# Interface changes in a minibinder against ketosteroid isomerase

The binder covered a patch of *Bradyrhizobium* ketosteroid isomerase made up of one face of a helix, a neighbouring loop and the start of a strand. This surface mixed nonpolar and charged side chains, and the 94-residue minibinder met it with its second and third helices. All structures and binding effects described here were computed, and none was measured.

Target sequence: MSEETPLPIADPTTTRSIFDWLERFAACVRAVDYAAARPFWHSHIISFGTYQELIHGRARWTEMQWDNVWPRTADFAFDLAHTEVLISSDGRMATVITPWTSTGFNPDGSRFDRPGRATIILARQADGRWLGIHSHMSLRRGVPQDSHGSRPVKAH

Starting binder sequence: MTEKEKKKEAKKLKKILKKLLKKARKLQKSAKKGGFTPEKTAILSFLADTMFYLTRGLAKVASDGDKDAKRLIRAVFSFILKYDREMAEEKAAQ

Modelled complex:
């Protein structure tokens, strides 16, 4: 144990900037606002969603994952109290390990808890902001994949 | 640690966090009105850092269904992130 290099836990300043990123992106998910959400992510993102296998590109990820999830669910939120952020030695890449919650809907309109977890890779840009380059999201064991909400997309 | 002991520790931590948040909100209000002096900024940053670390102690009870802990954690993070945005704006205006 003492011979392992300690985990590269991000400093509080970096962690809080990434918490701000997470909160602002989650707000876009709750609003079903694709236009506002796109600038958070690299156009060539490599992702896993809860719906599909490996997806290359933000446009395809929007079509294959966002369209199948965001309008059909509600109340998406990251659990910041349980979120861990690892940072690269040069400070230019961060790994976010985060549980999340949301609300799912049965075909009859009744609600169910739809919790999950995510690994998100962020890359610091030249202007200092964080950009998502990888997302891997999964549902908690036993949570139904399908959700039957029908909220309108606010902005494409 | 017993369930009774866990609840007692969570109650203590909630009380501490509520007190710190109240102080931080009051000082921030004062700083917005009268200016962000170096002293006020140092104290606010200390309070934000302390609250940030202490929220970890409430994470389990919040996820286990303690709604008061969950609400307090949200209030603390809301304060911290708002404060960080304000400090970034002040720095950018220099």
């Amino acid at each position: 144990m003492s011979e392992e290099t300690p985990l590269p836990i991000a400093d509080p300043t970096t962690t809080r900037s990434i918490f701000d990123w997470l909160e602002r992106f989650a707000a876009c998910v709750r609003a079903v606002d694709y236009a506002a959400a796109r600038p958070f992510w690299h156009s060539h993102i490599i992702s896993f969603g809860t719906y599909q296998e490996l997806i290359h590109g933000r446009a395809r990820w929007t079509e294959m994952q966002w369209d199948n999830v965001w309008p059909r669910t509600a109340d998406f939120a990251f659990d910041l109290a349980h979120t861990e952020v690892l940072i690269s030695s040069d400070g230019r890449m961060a790994t976010v390990i985060t549980p999340w919650t949301s609300t799912g809907f049965n075909p009859d309109g009744s609600r169910f808890d739809r919790p999950g977890r995510a690994t998100i890779i962020l890359a610091r840009q030249a202007d200092g902001r964080w950009l998502g380059i990888h997302s891997h999201m999964s549902l908690r064991r036993g949570v139904p994949q399908d959700s039957h909400g029908s909220r309108p997309v606010k902005a494409h | 640690m017993t369930e009774k002991e866990k609840k007692k520790e969570a109650k203590k931590l909630k009380k501490i966090l509520k007190k710190l948040l109240k102080k931080a909100r009051k000082l921030q209000k004062s700083a917005k009105k009268g200016g962000f002096t170096p002293e006020k900024t140092a104290i606010l940053s200390f309070l934000a850092d302390t609250m940030f670390y202490l929220t970890r102690g409430l994470a389990k009870v919040a996820s286990d269904g303690d709604k008061d802990a969950k609400r307090l954690i949200r209030a603390v993070f809301s304060f911290i992130l708002k404060y960080d945005r304000e400090m970034a704006e002040e720095k950018a205006a220099q």

In each round, a script made one change to the parent sequence, meaning the best design up to that point, and the variant was ranked against that parent. All changes were made in the binder.

## Round 1: Ile73 to Ser

Ile73, on helix 3, rested against Ala81 in the target loop and was changed to Ser. The modelled interaction became much stronger, and the variant became the parent sequence. Ser73 only grazed Ala81, so no added contact explained the gain. The bulkier isoleucine may have hindered the helix from settling against the loop.

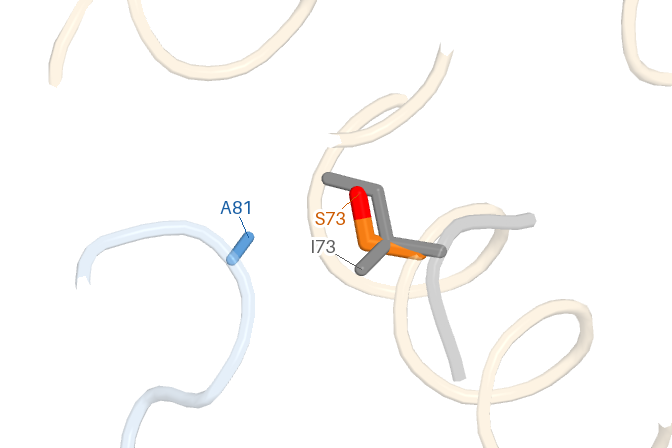
Binder Ile73 (gray) to Ser (orange), with target Ala81 in blue. Here and below, any dashes link polar atoms that lie close in one sampled model; the discussion ignores those that don't recur across predictions.

## Round 2: Asp49 to Leu

On helix 2, Asp49 formed a salt bridge with target Arg16. With Leu in its place the design ranked higher, and this change was also carried forward. Leu49 lay against target Pro12 instead. A nonpolar contact with the proline ring was probably worth more than the lost ion pair, perhaps because binder Asp84 already offered Arg16 a negative charge.

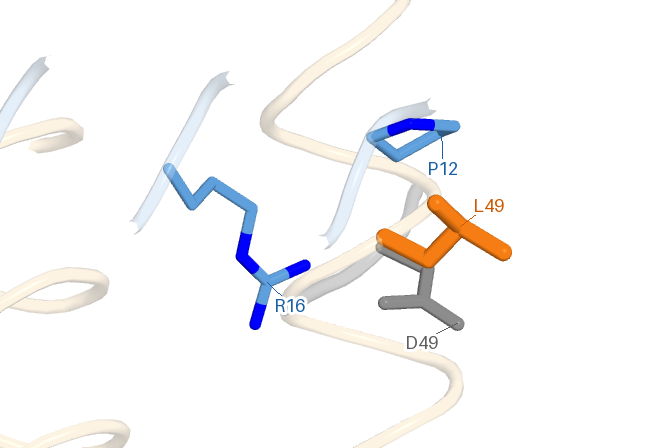
Asp49 to Leu, shown with target Pro12 and Arg16.

## Round 3: Arg56 to Met

Met replaced Arg56, a helix 2 residue that hydrogen-bonded to the backbone of target Thr83 and formed a salt bridge with target Glu84. The ranking hardly moved, and the parent sequence was retained. Met56 gave up both polar interactions and leaned on target Ala81, a nonpolar contact that may have offset the loss.

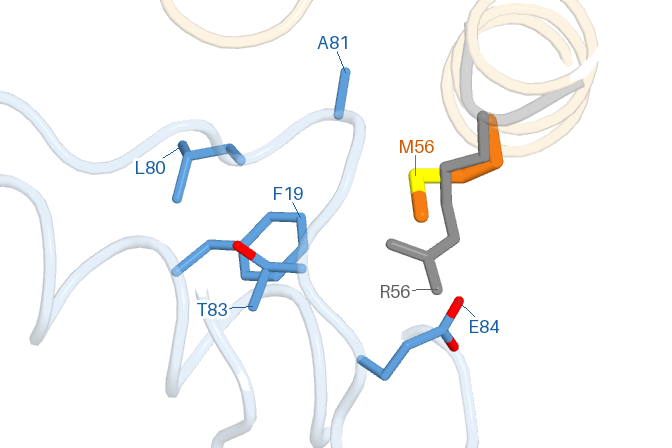
Arg56 to Met, with target Phe19, Leu80, Ala81, Thr83 and Glu84.

## Round 4: Arg56 to Lys

The same arginine, with its links to target Thr83 and Glu84, was next changed to Lys. This variant ranked about level with the parent sequence and was not adopted. Lys56 reproduced the backbone hydrogen bond and the salt bridge. Together with the Met result, this suggested that the position accepted long, flexible side chains with or without a charge.

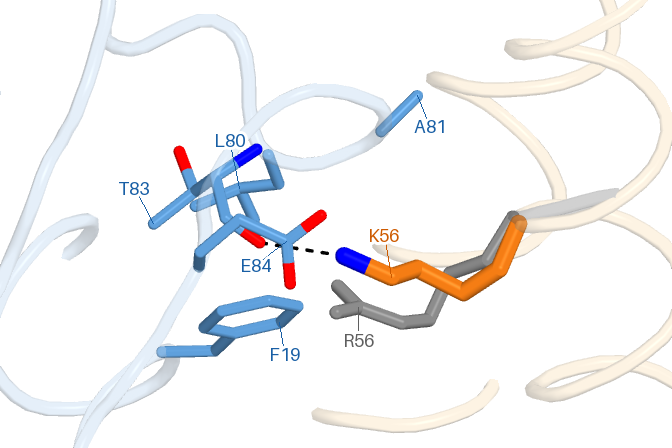
Arg56 to Lys, with target Phe19, Leu80, Ala81, Thr83 and Glu84.

## Round 5: Asp84 to Gln

Asp84, on helix 3, made a salt bridge with target Arg16 and was exchanged for Gln. The modelled interaction weakened, so Asp stayed. Gln84 lay along Arg16 and hydrogen-bonded to both its side chain and its backbone. These neutral contacts apparently could not make up for the loss of a charged partner for the arginine.

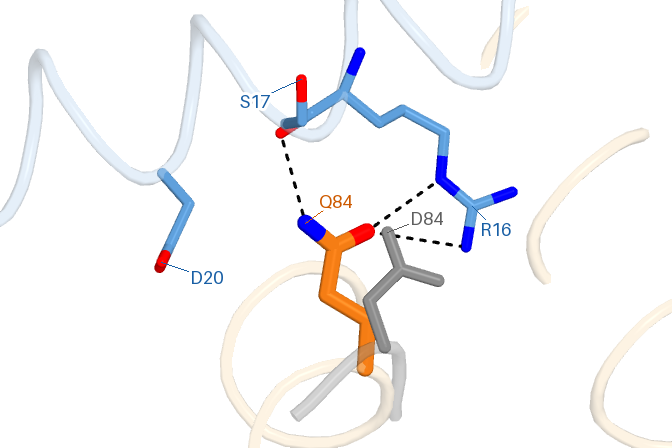
Asp84 to Gln, beside target Arg16, Ser17 and Asp20.

## Round 6: Tyr53 to Ile

Tyr53, which sat against target Pro12 from helix 2, was changed to Ile. The modelled interaction was essentially unchanged, and the parent sequence stood. Ile53 had no persistent contact with the target, implying that the contact between tyrosine and proline had contributed little.

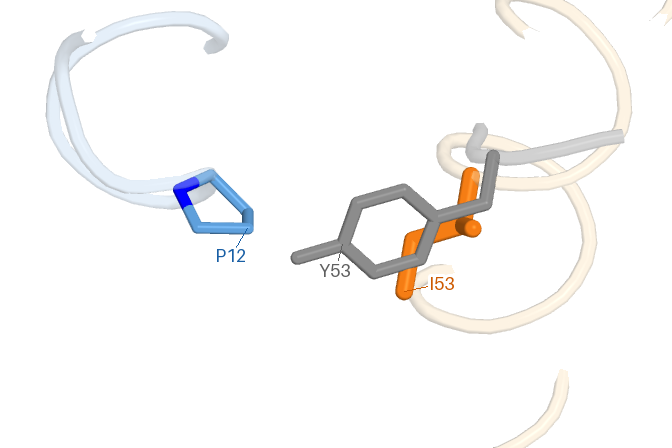
Tyr53 to Ile, shown with target Pro12.

## Round 7: Phe52 to Leu

Leu was substituted for Phe52, whose ring reached from helix 2 to Pro12, Thr15, Arg16 and Phe19 on the target helix. The variant ranked lower and was set aside. Leu52 still met Pro12 and Arg16 but lost Thr15 and Phe19. Nonpolar character alone seemed insufficient, probably because the smaller side chain could not span the surface that the ring had covered.

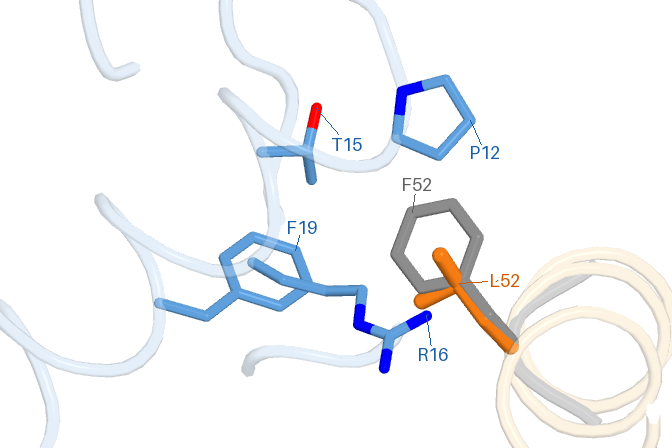
Phe52 to Leu, with target Pro12, Thr15, Arg16 and Phe19.

## Round 8: Tyr53 to Leu

Tyr53, still in contact with target Pro12, was this time changed to Leu. No clear difference in rank emerged, and Tyr was kept. Leu53 made only glancing contact with the proline. As with Ile, the aromatic ring appeared dispensable at this position.

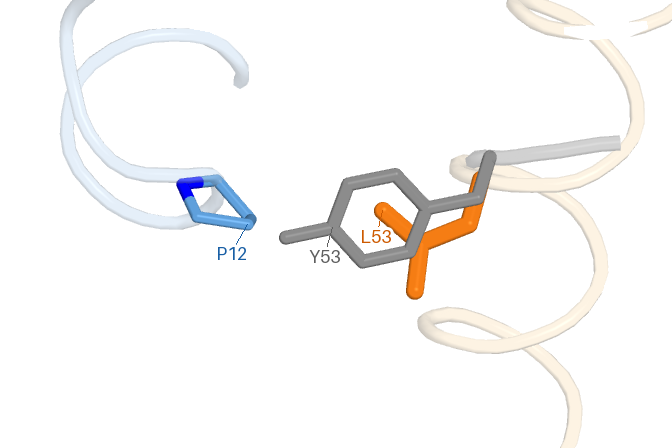
Tyr53 to Leu, shown with target Pro12.

## Round 9: Ala48 to Glu

Ala48, on helix 2, lay just within reach of target Arg16. Changing it to Glu made the modelled interaction weaker, and the change was dropped. Glu48 pressed against Arg16 and formed a salt bridge with it, so the contacts did not explain the result. One possibility was that partly burying another carboxylate, near an arginine already paired with binder Asp84, cost more than it returned.

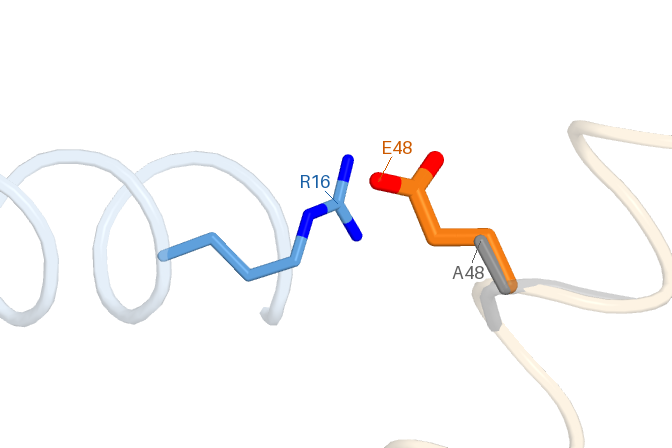
Ala48 to Glu, beside target Arg16.

## Round 10: Phe52 to Gln

Gln took the place of Phe52, which covered target Pro12, Thr15, Arg16 and Phe19. The design ranked below the parent sequence and was not kept. Gln52 touched and hydrogen-bonded to Arg16 but lost the rest of the patch. Both a polar and a smaller nonpolar replacement had now fallen short, pointing to the breadth of the ring as the likely requirement.

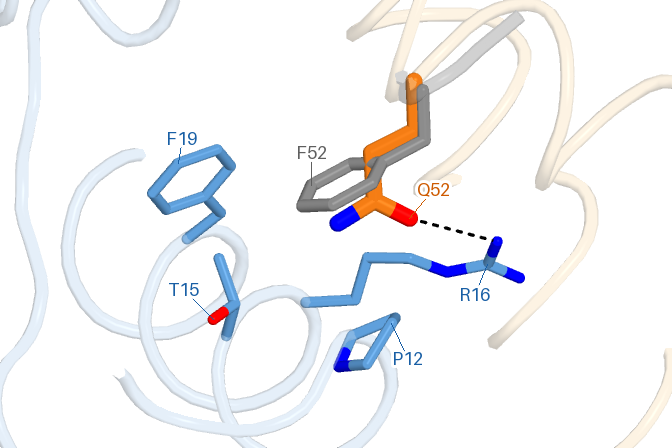
Phe52 to Gln, with target Pro12, Thr15, Arg16 and Phe19.

## Round 11: Ala59 to Leu

Ala59, on helix 2, nestled against target Ala81 and His82 and made a backbone hydrogen bond with the histidine. When it was changed to Leu, the modelled interaction became much weaker, and Ala was retained. Leu59 contacted only Ala81, and binder Phe52 lost its contact with target Phe19. The larger side chain probably wedged helix 2 away from the target, disturbing the interface two turns away.

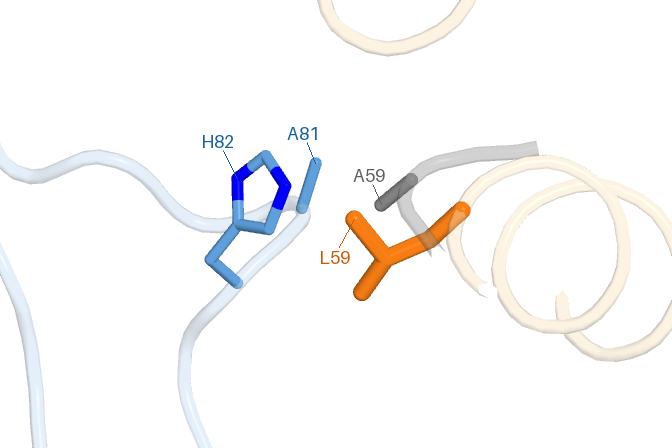
Ala59 to Leu, with target Ala81 and His82.

## Round 12: Ala59 to Gln

The same alanine, adjoining target Ala81 and His82, was then changed to Gln. This variant ranked lower, leaving the parent sequence in place. Gln59 touched both loop residues, but the backbone hydrogen bond disappeared, and binder Phe52 again parted from target Phe19. Crowding was the likely shared cause, with the more flexible Gln perhaps easier to accommodate than Leu.

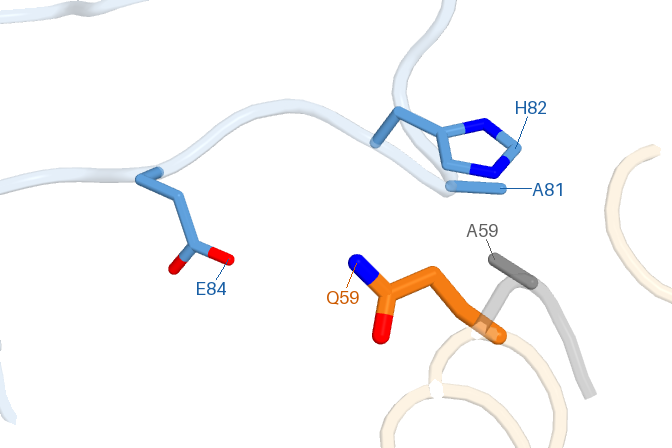
Ala59 to Gln, with target Ala81, His82 and Glu84.

## Round 13: Asp84 to Asn

Asp84, the salt-bridge partner of target Arg16, was changed to Asn. The design ranked far lower and was discarded. Asn84 scarcely reached the arginine. Because Asn is close to Asp in size and shape, the result pointed to charge as the important property. The longer Gln had probably recovered part of the loss through its hydrogen bonds.

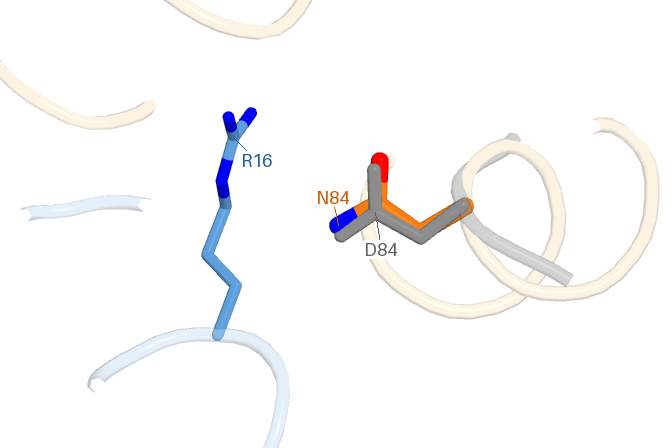
Asp84 to Asn, shown with target Arg16.

## Round 14: Phe77 to Ile

On helix 3, Phe77 lay against target Phe19, Leu80 and Ala81. Replacing it with Ile left the modelled interaction about as strong as before, and the parent sequence kept Phe. Ile77 held on to Leu80 and Ala81 but not Phe19, suggesting that nonpolar contact with the loop was enough here.

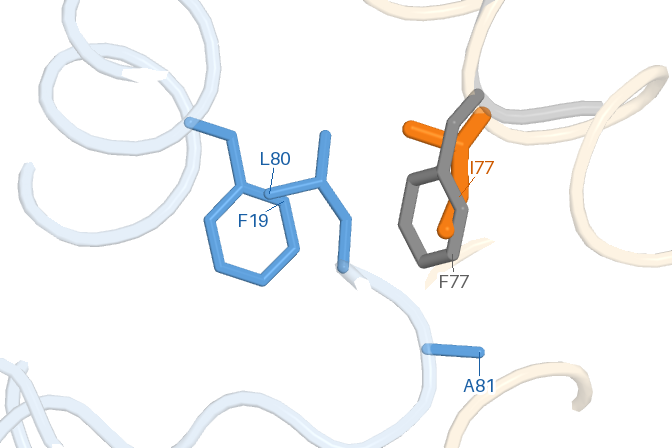
Phe77 to Ile, with target Phe19, Leu80 and Ala81.

## Round 15: Thr55 to Tyr

Thr55, on helix 2, only brushed target Ala81 and was changed to Tyr. A much weaker modelled interaction followed, and the change was not taken up. Tyr55 rested on Ala81 and hydrogen-bonded to its backbone, while binder Arg85 gained contact with target Arg24. However, binder Phe77 lost target Ala81, and binder Leu81 lost target Phe19. The large ring probably made its own contacts at the price of displacing helix 3.

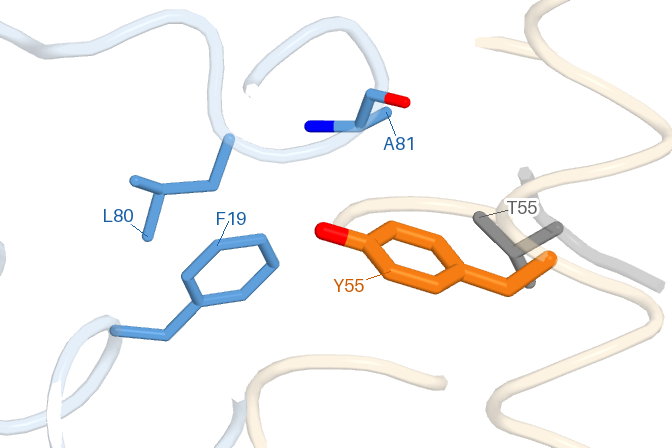
Thr55 to Tyr, with target Phe19, Leu80 and Ala81.

## The resulting design

The best design overall was the parent sequence established in round 2, carrying Ile73 to Ser and Asp49 to Leu. It ranked far higher than the starting sequence, and its interface was predicted with confidence.

Final binder sequence: MTEKEKKKEAKKLKKILKKLLKKARKLQKSAKKGGFTPEKTAILSFLALTMFYLTRGLAKVASDGDKDAKRLSRAVFSFILKYDREMAEEKAAQ

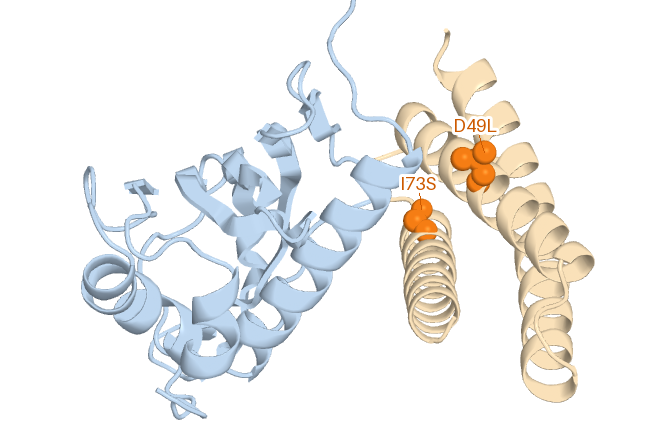
The whole final complex, with the target in pale blue, the binder in pale orange and the changed side chains, Leu49 and Ser73, as orange spheres.

## What the predictions favored

Against the target helix, the predictions favored a broad aromatic ring at binder position 52, a nonpolar residue at 49 beside target Pro12, and a negative charge at 84 to pair with target Arg16. The placement of that charge mattered, since acidic residues at binder positions 48 and 49 also reached the arginine yet ranked below the nonpolar alternatives. Binder Ile80 and Leu81 also lay against this helix, and binder Arg85 paired with target Asp20 while sitting near the like charge of target Arg24, but these positions were not varied.

Facing the target loop, the predictions favored small binder side chains: Ala at 59, Ser at 73 and Thr rather than Tyr at 55. Binder positions 53, 56 and 77 tolerated the replacements tried. The changes to avoid, on this computed evidence, were removing the ring of binder Phe52, neutralizing binder Asp84 and adding bulk where the binder closely approached target Ala81 and His82, even when the new side chain formed hydrogen bonds of its own.